# Fitting a helical minibinder to a DUF3168 domain-containing protein

The surface covered on the target, a DUF3168 domain-containing protein, was a spread of β-strands bordered by loops. It offered hydrophobic and aromatic side chains mixed with serines and threonines, along with a run of acidic residues. The 64-residue binder lay across it mainly through helix 3, with support from helices 1 and 2.

Target sequence: MQTDIFLQKALVDEVKDVLKGYTTLNNGEPVKFNVYPQNLPAKKGKNDEDQFPYVLVCLDEEVIQEEEGDNICSIYFLVGLNDKNENRQGHFDVANVLNLISERFLKKRLIADRFRIQLPVSKKFQEDDTWPKFFGGMTTLWAVNKPMIKETEYD

Starting binder: MSEEERRKAFRKLIRKLAKSLDPEDHENKKKAFKNSSDSQEQAEIFLQILRYLYVLLLIKYYFN

The two are predicted to dock like this:
Amino acid sequence: MQTDIFLQKALVDEVKDVLKGYTTLNNGEPVKFNVYPQNLPAKKGKNDEDQFPYVLVCLDEEVIQEEEGDNICSIYFLVGLNDKNENRQGHFDVANVLNLISERFLKKRLIADRFRIQLPVSKKFQEDDTWPKFFGGMTTLWAVNKPMIKETEYD
Amino acid sequence: MSEEERRKAFRKLIRKLAKSLDPEDHENKKKAFKNSSDSQEQAEIFLQILRYLYVLLLIKYYFN
């Protein structure tokens, strides 16, 4: 498995864990997020309601370093919500979801013992013109890192 | 892994990404997002908007 694909799969699994049991802020309702690598699946039927709520975990770019050094990979996260509350405040949950994900990554730093998140992390919202759908995204950088082997011996 | 070596690698990536920046296309993408009703199309357009903004942020962060 290519390293970038393995990173993508590991991040999908991490996001699923972060959002397990999520209860919305705007409506106080439990929801199950669909977490997909790269693309939304094909629609079932006429509309796209079955796709929501979702997080996409998207590969963007990778740079392989010429000498000693980690490969650098950019990963985008896209949150999509369908929130029909007439208060038009669905962005509360977009922000909360992105914050939960970023907090996990910045606390843990290493994912799958190999992938270290780097700064900066960027977030962007675009919610006011698309009611009842709300969108936000987060952009991250990752370095491939070897598993740590602590030196516990005297030599 | 020194911080200087890490920053040097990021600058190389950012220069590569910056070559594809197009401010007019970015404005067109924002308008297209507002007018789209297809979920896959909305996702694709938003990701392109994210990429543009992130590259600008990376330039500011790593090249000042």
């Amino acid at each position: 498995m290519q390293t970038d694909i393995f990173l993508q799969k590991a991040l999908v699994d991490e996001v699923k864990d972060v959002l397990k049991g999520y209860t919305t802020l705007n409506n106080g309702e439990p929801v199950k997020f669909n977490v997909y690598p790269q693309n939304l699946p094909a629609k079932k039927g006429k509309n796209d309601e079955d796709q929501f709520p979702y997080v996409l975990v998207c590969l963007d770019e990778e740079v392989i370093q010429e000498e000693e050094g980690d490969n650098i990979c950019s990963i985008y996260f896209l949150v999509g919500l369908n929130d029909k509350n007439e208060n038009r405040q669905g962005h509360f949950d977009v922000a909360n979801v992105l914050n939960l994900i970023s907090e996990r990554f910045l606390k843990k730093r290493l994912i799958a013992d190999r992938f270290r998140i780097q700064l900066p992390v960027s977030k962007k919202f675009q919610e006011d013109d698309t009611w009842p759908k709300f969108f936000g995204g987060m952009t991250t950088l990752w370095a491939v890192n070897k598993p740590m082997i602590k030196e516990t011996e005297y030599d | 892994m020194s911080e200087e070596e890490r920053r040097k690698a990021f600058r190389k990536l950012i220069r590569k990404l910056a070559k594809s920046l197009d401010p007019e296309d970015h404005e067109n993408k924002k308008k297209a997002f507002k007018n789209s009703s297809d979920s896959q199309e909305q996702a694709e357009i938003f990701l392109q908007i994210l990429r543009y903004l992130y590259v600008l942020l990376l330039i500011k962060y790593y090249f000042n």

All structures and binding changes here were computed, and none was measured. Each design was made from the current lead, initially the starting binder. Target residues are labelled as such, and all others belong to the binder.

## Helix 3 across the strands

The sequence containing Ser39Tyr and Phe46Thr was predicted to bind the target far more loosely. Ser39, at the start of helix 3, had hydrogen-bonded to target Asp48, while Phe46 had covered a patch including target Leu78, Lys124 and Phe135. The variant could not be placed reliably. Tyrosine may have crowded the loop, or threonine may have left the patch bare.

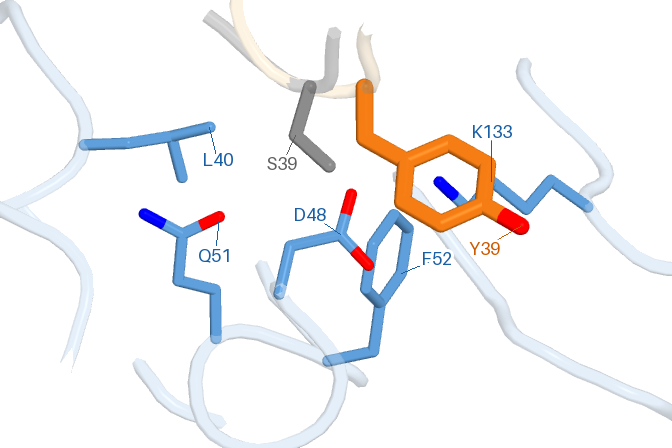
Ser39Tyr laid onto the earlier design's pose near target Asp48, Gln51 and Phe52, with the old side chain gray, the new one orange and target residues blue. These views use one predicted model apiece and draw its polar contacts as dashes; the discussion ignores those that don't recur across predictions.

Per the model, Gln42Ser with Leu47Pro probably impaired recognition severely. Gln42 had rested on target Phe135, and Leu47 on target Cys58, Tyr76 and Leu78. No dependable binding arrangement emerged. Proline lacks the backbone NH that a helix needs, making it the likelier culprit, although the mutations were not separated.

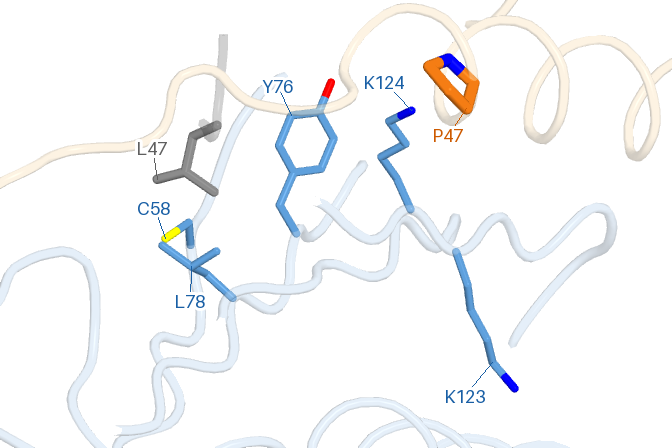
Leu47Pro laid onto the earlier design's pose beside target Cys58, Tyr76 and Leu78.

Relative to the current lead, Ser39Trp with Arg51Tyr made the predicted interaction weaker. Trp39 kept a hydrogen bond to target Asp48 and added contacts with target Leu40, Gln51 and Phe52. Tyr51 still lay against target Tyr76 but could not replace arginine's salt bridges to target Asp60 and Glu61. Losing that charge pairing plausibly outweighed the extra packing.

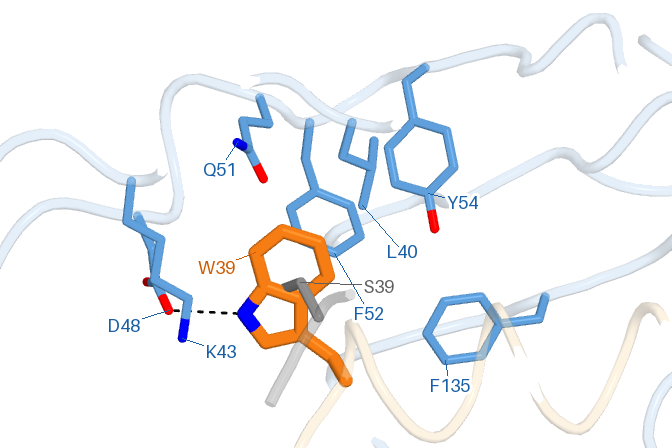
Ser39Trp among target Leu40, Asp48, Gln51 and Phe52.

The design containing Ser39Val, Leu53Trp and Tyr54Asn bound about as tightly in the prediction. Val39 gave up the hydrogen bond to target Asp48, while Trp53 spread along target Ser122 to Lys124. Asn54 traded much of tyrosine's packing, and its bond to the backbone of target Pro120, for hydrogen bonds to target Tyr76, Ser122 and Thr139. Gains and losses may have cancelled, and the lead stayed unchanged.

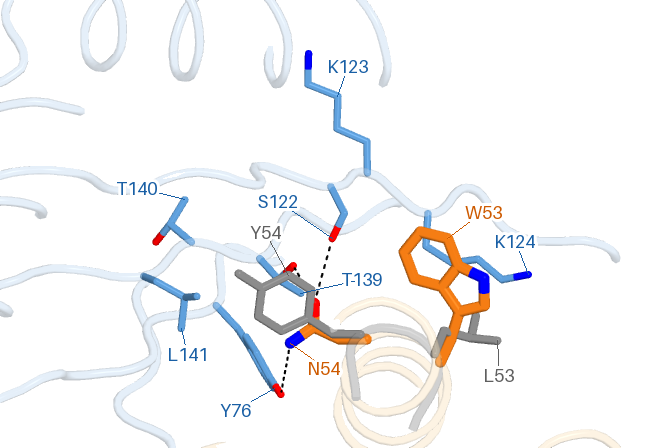
Tyr54Asn and Leu53Trp with target Tyr76, Ser122, Lys124 and Thr139.

Together, Gln42Phe, Ala43Leu and Tyr61Trp probably impaired recognition, according to the model. Phe42 reached target Gln126 and Thr130, Leu43 met target Leu40 and Tyr54, and Trp61 kept tyrosine's partners. However, Phe33 in helix 2 lost target Phe135, and Gln40 lost its hydrogen bond to target Asn39. The added bulk perhaps displaced neighbours that already fitted.

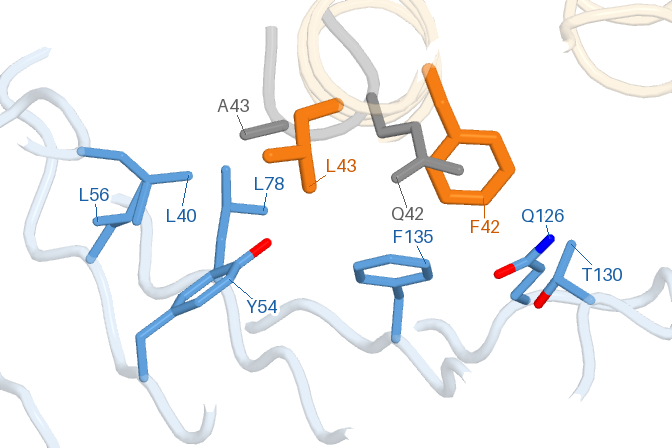
Ala43Leu and Gln42Phe near target Leu40, Tyr54, Gln126 and Phe135.

## Helix 1 and the ends of helix 3

Compared with the current lead, Leu17Met with Gln40His made the predicted interaction much stronger. Met17 in helix 1 retained target Glu61 and also reached target Ser74. His40 exchanged hydrogen bonds to target Asn39 and the backbone of target Leu40 for one to target Gln51, while leaning on target Leu40 and Lys43. Leu13 gained packing too, and Lys16 bonded to the backbone of target Glu62, suggesting that flexible methionine helped helix 1 settle. Either mutation could have been responsible, and both were carried forward.

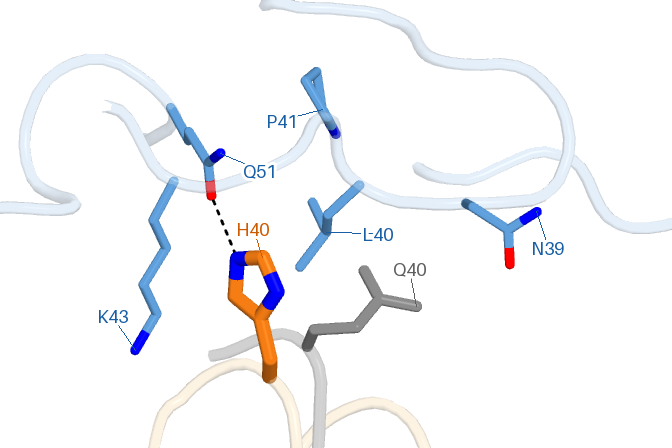
Gln40His with target Asn39, Leu40, Lys43 and Gln51.

The sequence containing His40Phe and Leu58Val was expected to bind far more loosely. Phe40 lay along target Leu40 to Lys43, but its ring had no polar atom to bond with target Gln51. Toward the other end of helix 3, the shorter Val58 kept target Pro120 and lost target Leu141. Both losses could have contributed.

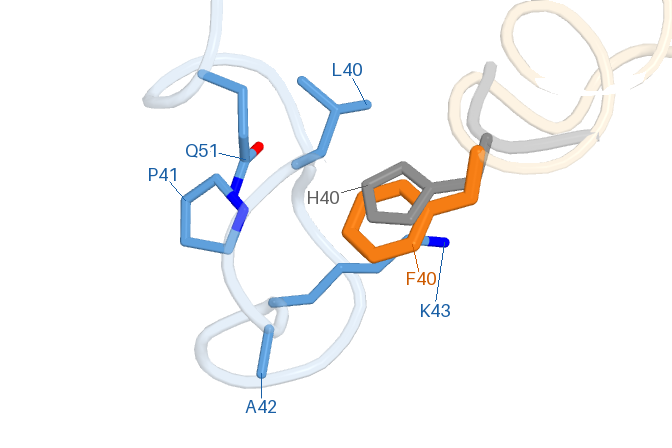
His40Phe beside target Leu40, Pro41, Lys43 and Gln51.

Per the model, Ala9Glu, Met17Gln and Lys60Ala probably impaired recognition greatly. Ala9 had only grazed the target, Met17 had touched target Glu61 and Ser74, and Lys60 had lacked a consistent partner. The new complex was too uncertain to interpret. Possible causes included lost hydrophobic packing at position 17 and a more negative binder facing acidic target residues.

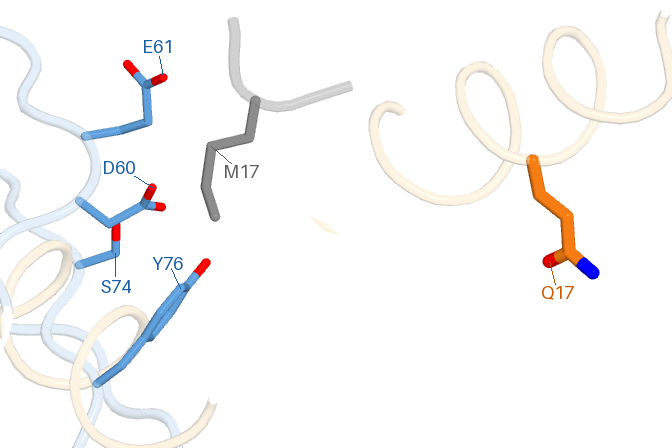
Met17Gln laid onto the earlier design's pose near target Glu61 and Ser74.

Against the current lead, Arg6Tyr with Tyr61Trp made the computed interaction neither clearly stronger nor weaker. Arg6 had just brushed target Gln118, whereas Tyr6 hydrogen-bonded to target Asp70. Trp61 covered target Leu119 and Pro120 as tyrosine had, suggesting that either ring suited this loop. Neither mutation was kept.

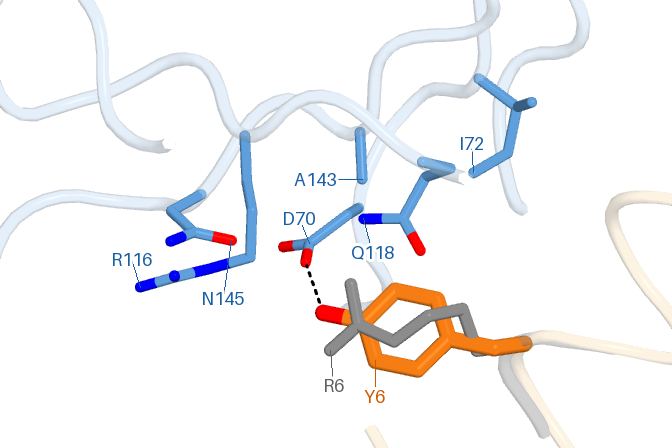
Arg6Tyr near target Asp70 and Gln118.

## The faces of helices 1 and 3

The design containing Ala9Tyr and Leu50Val was predicted to bind with roughly unchanged tightness. Tyr9 turned alanine's glancing contact with target Gln65 and Ile72 into fuller packing. Val50 stayed on target Lys124 and Gly137 but fell short of target Thr139. One change may have offset the other, and the lead was retained.

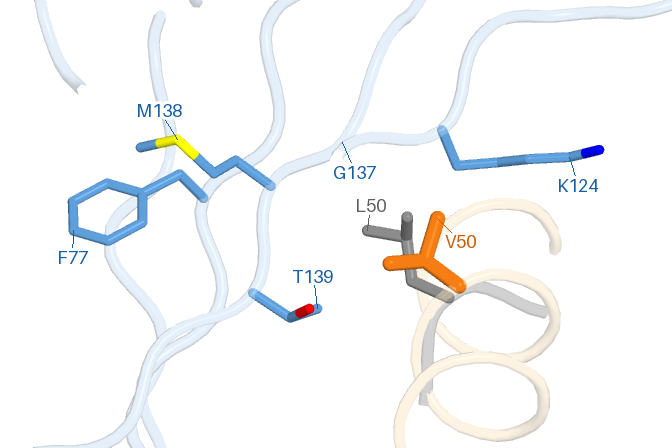
Leu50Val with target Lys124, Gly137 and Thr139.

In the model, Leu13Gly with Tyr61Glu probably impaired recognition. Leu13 had nestled against target Glu61, Glu62, Val63 and Ile72, and glycine, which also favors helices poorly, abandoned those contacts. The binder's new Glu61 scarcely reached target Pro120, where tyrosine had covered both that residue and target Leu119. Stripping nonpolar surface from these sites was a likely cause.

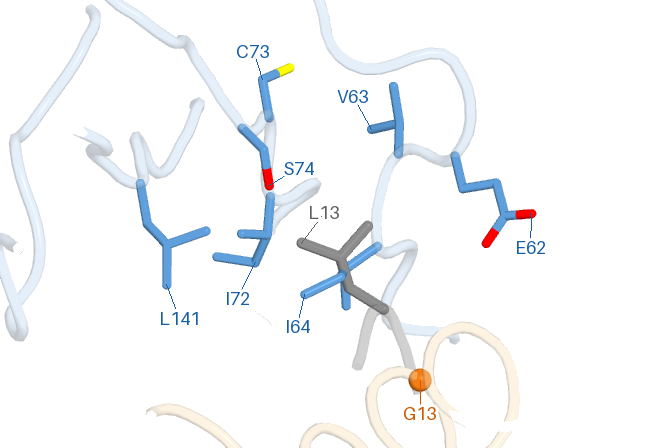
Leu13Gly near target Glu62, Val63, Ile64 and Ile72.

Relative to the current lead, His40Lys with Leu47Val made the modelled interaction much weaker. Lys40 lost the hydrogen bond to target Gln51 and hardly touched the loop, perhaps repelled by target Lys43. Val47 kept target Leu78 but exchanged target Cys58 for target Tyr76. Its short, β-branched side chain may also have suited the helix less well.

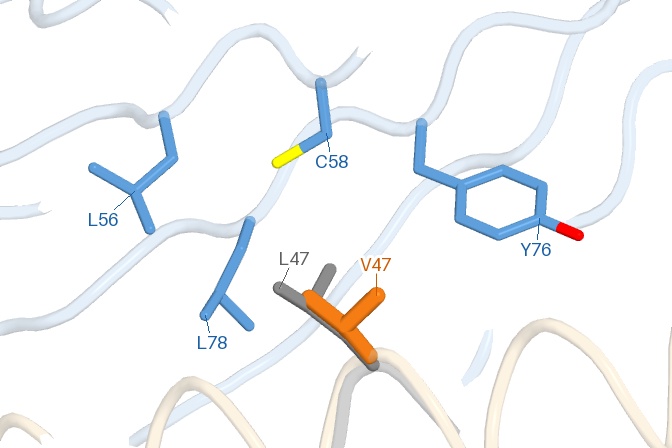
Leu47Val beside target Cys58, Tyr76 and Leu78.

The sequence containing Lys8Glu and Ile45Ala was predicted to bind more tightly. Neither position 8 in helix 1 nor position 45 in helix 3 touched the target consistently, before or after, so the contacts did not explain the gain. An effect on the binder's own fold was possible. Both mutations entered the current lead.

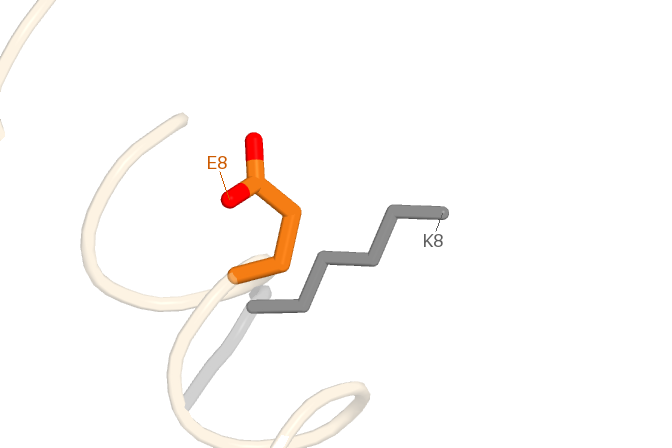
Lys8Glu, with no target residue close enough to be drawn.

Per the model, Ala43Trp with Tyr62Met probably impaired recognition severely. Where alanine had made only light contact, Trp43 pressed against target Asn39, Leu40, Leu56 and Leu78. Leu47 meanwhile lost target Cys58 and Leu78, as though pushed aside by the indole. Met62 also forfeited tyrosine's hydrogen bond to the backbone of target Leu119 and its contact with target Leu141, so the blame could not be assigned to one position.

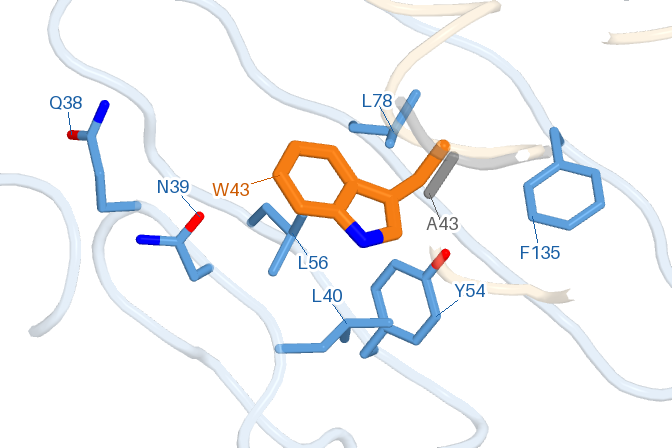
Ala43Trp among target Asn39, Leu40, Leu56 and Leu78.

Compared with the current lead, Leu53Phe with Leu57Met made the predicted interaction weaker. Phe53 rested on target Lys124 just as leucine had, and Met57 kept target Pro120 while adding target Ser122. Farther away, Ser39 switched its hydrogen bond from target Asp48 to target Gln51. These modest shifts offered no clear explanation.

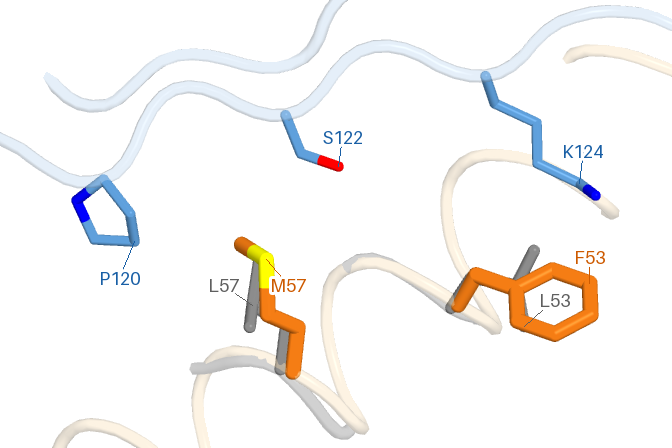
Leu57Met and Leu53Phe with target Pro120, Ser122 and Lys124.

## The central strands and their flanking loops

The design containing Phe33Leu, His40Leu and Leu50Tyr was expected to bind far more loosely. Phe33 had contacted target Gln126, Thr130 and Phe135, His40 had bonded to target Gln51, and Leu50 had sat over target Lys124 and Gly137. The variant's placement was unreliable. Tyrosine may have been too large so near the strand backbone, while the two new leucines removed rings that had provided packing.

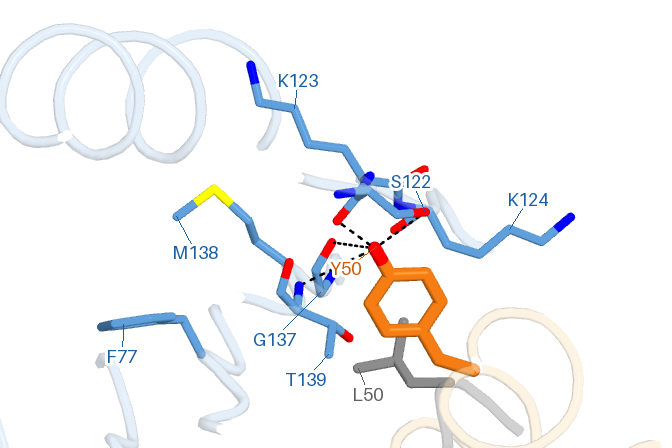
Leu50Tyr near target Lys124, Gly137 and Thr139.

According to the model, Phe10Ile, His40Gln and Tyr54His probably enhanced recognition. Ile10 held on to target Ile72 and Gln118 but released target Leu141, and Gln40 only skimmed target Leu40, without histidine's bond to target Gln51. His54 replaced tyrosine's bond to the backbone of target Pro120 with one to target Tyr76, while still touching target Thr139 and Leu141. A compact polar ring may have suited this hydroxyl-rich patch, though its effect was not isolated. All three mutations were carried forward.

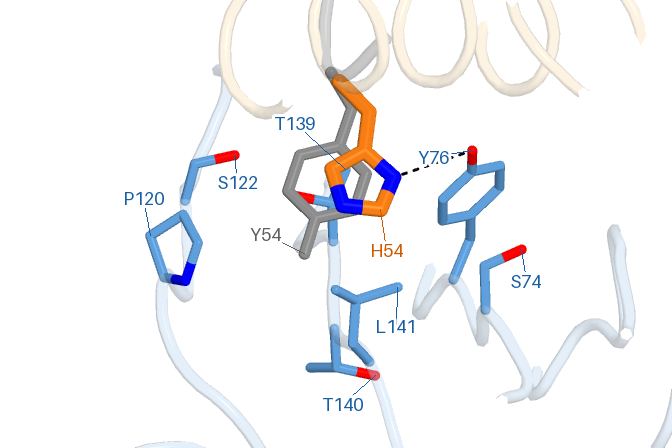
Tyr54His with target Tyr76, Pro120, Thr139 and Leu141.

Relative to the current lead, Leu13Phe with His54Tyr made the computed interaction weaker. Phe13 kept leucine's partners and extended to target Cys73, Ser74 and Leu141, while Leu58 lost its contact with that last residue. Tyr54 bonded to the target backbone again, at the expense of the hydrogen bond to target Tyr76. The two larger rings may have competed for space around target Leu141.

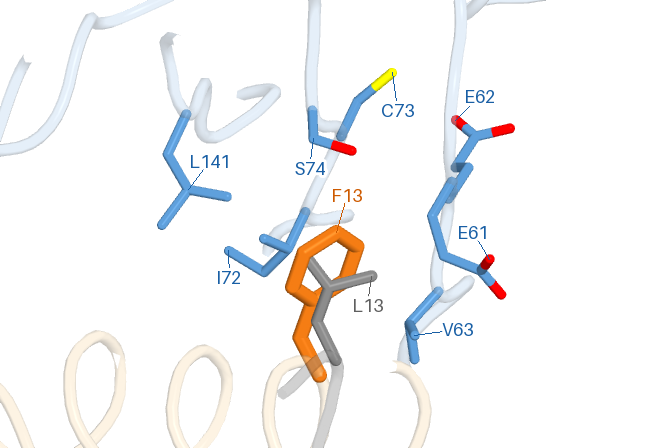
Leu13Phe among target Val63, Ile72, Ser74 and Leu141.

## The whole interface

The best design overall was the one that introduced Phe10Ile, His40Gln and Tyr54His, and it was predicted to bind far better than the starting binder, with a confidently modelled interface. Because position 40 had returned to glutamine, its net mutations were Lys8Glu, Phe10Ile, Leu17Met, Ile45Ala and Tyr54His.

Final binder: MSEEERREAIRKLIRKMAKSLDPEDHENKKKAFKNSSDSQEQAEAFLQILRYLHVLLLIKYYFN

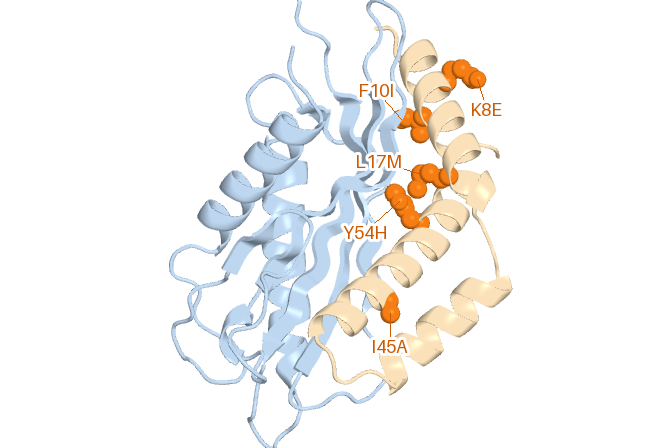
The final complex, with the target pale blue, the binder pale orange and side chains that differ from the start as orange spheres.

The predictions favored a hydrophobic centre of Phe46, Leu47 and Leu50 on the target's strands, with Arg51 supplying a positive charge beside target Asp60 and Glu61. Position 54 did best as a compact polar ring able to bond with target Tyr76. On helix 1, the preferred set was the medium-sized, nonpolar Ile10, Leu13 and Met17, while Glu8 and Ala45 were favored as a pair without steady target contact.

At the edges, the better-ranked designs had a small residue at position 39, histidine or glutamine at 40 and alanine at 43. They also kept Leu58, an aromatic ring at 61 and Tyr62 against the loop carrying target Leu119 and Pro120.

Since mutations always came in groups, the warnings are inferences. The predictions argued against proline within helix 3, large side chains at 39 or 43, tyrosine at 50, loss of the charge at 51, and cutting back the packing at 13, 46 or 47. Extra contact alone was a poor guide, and the modelled target generally preferred side chains that fitted without displacing their neighbours.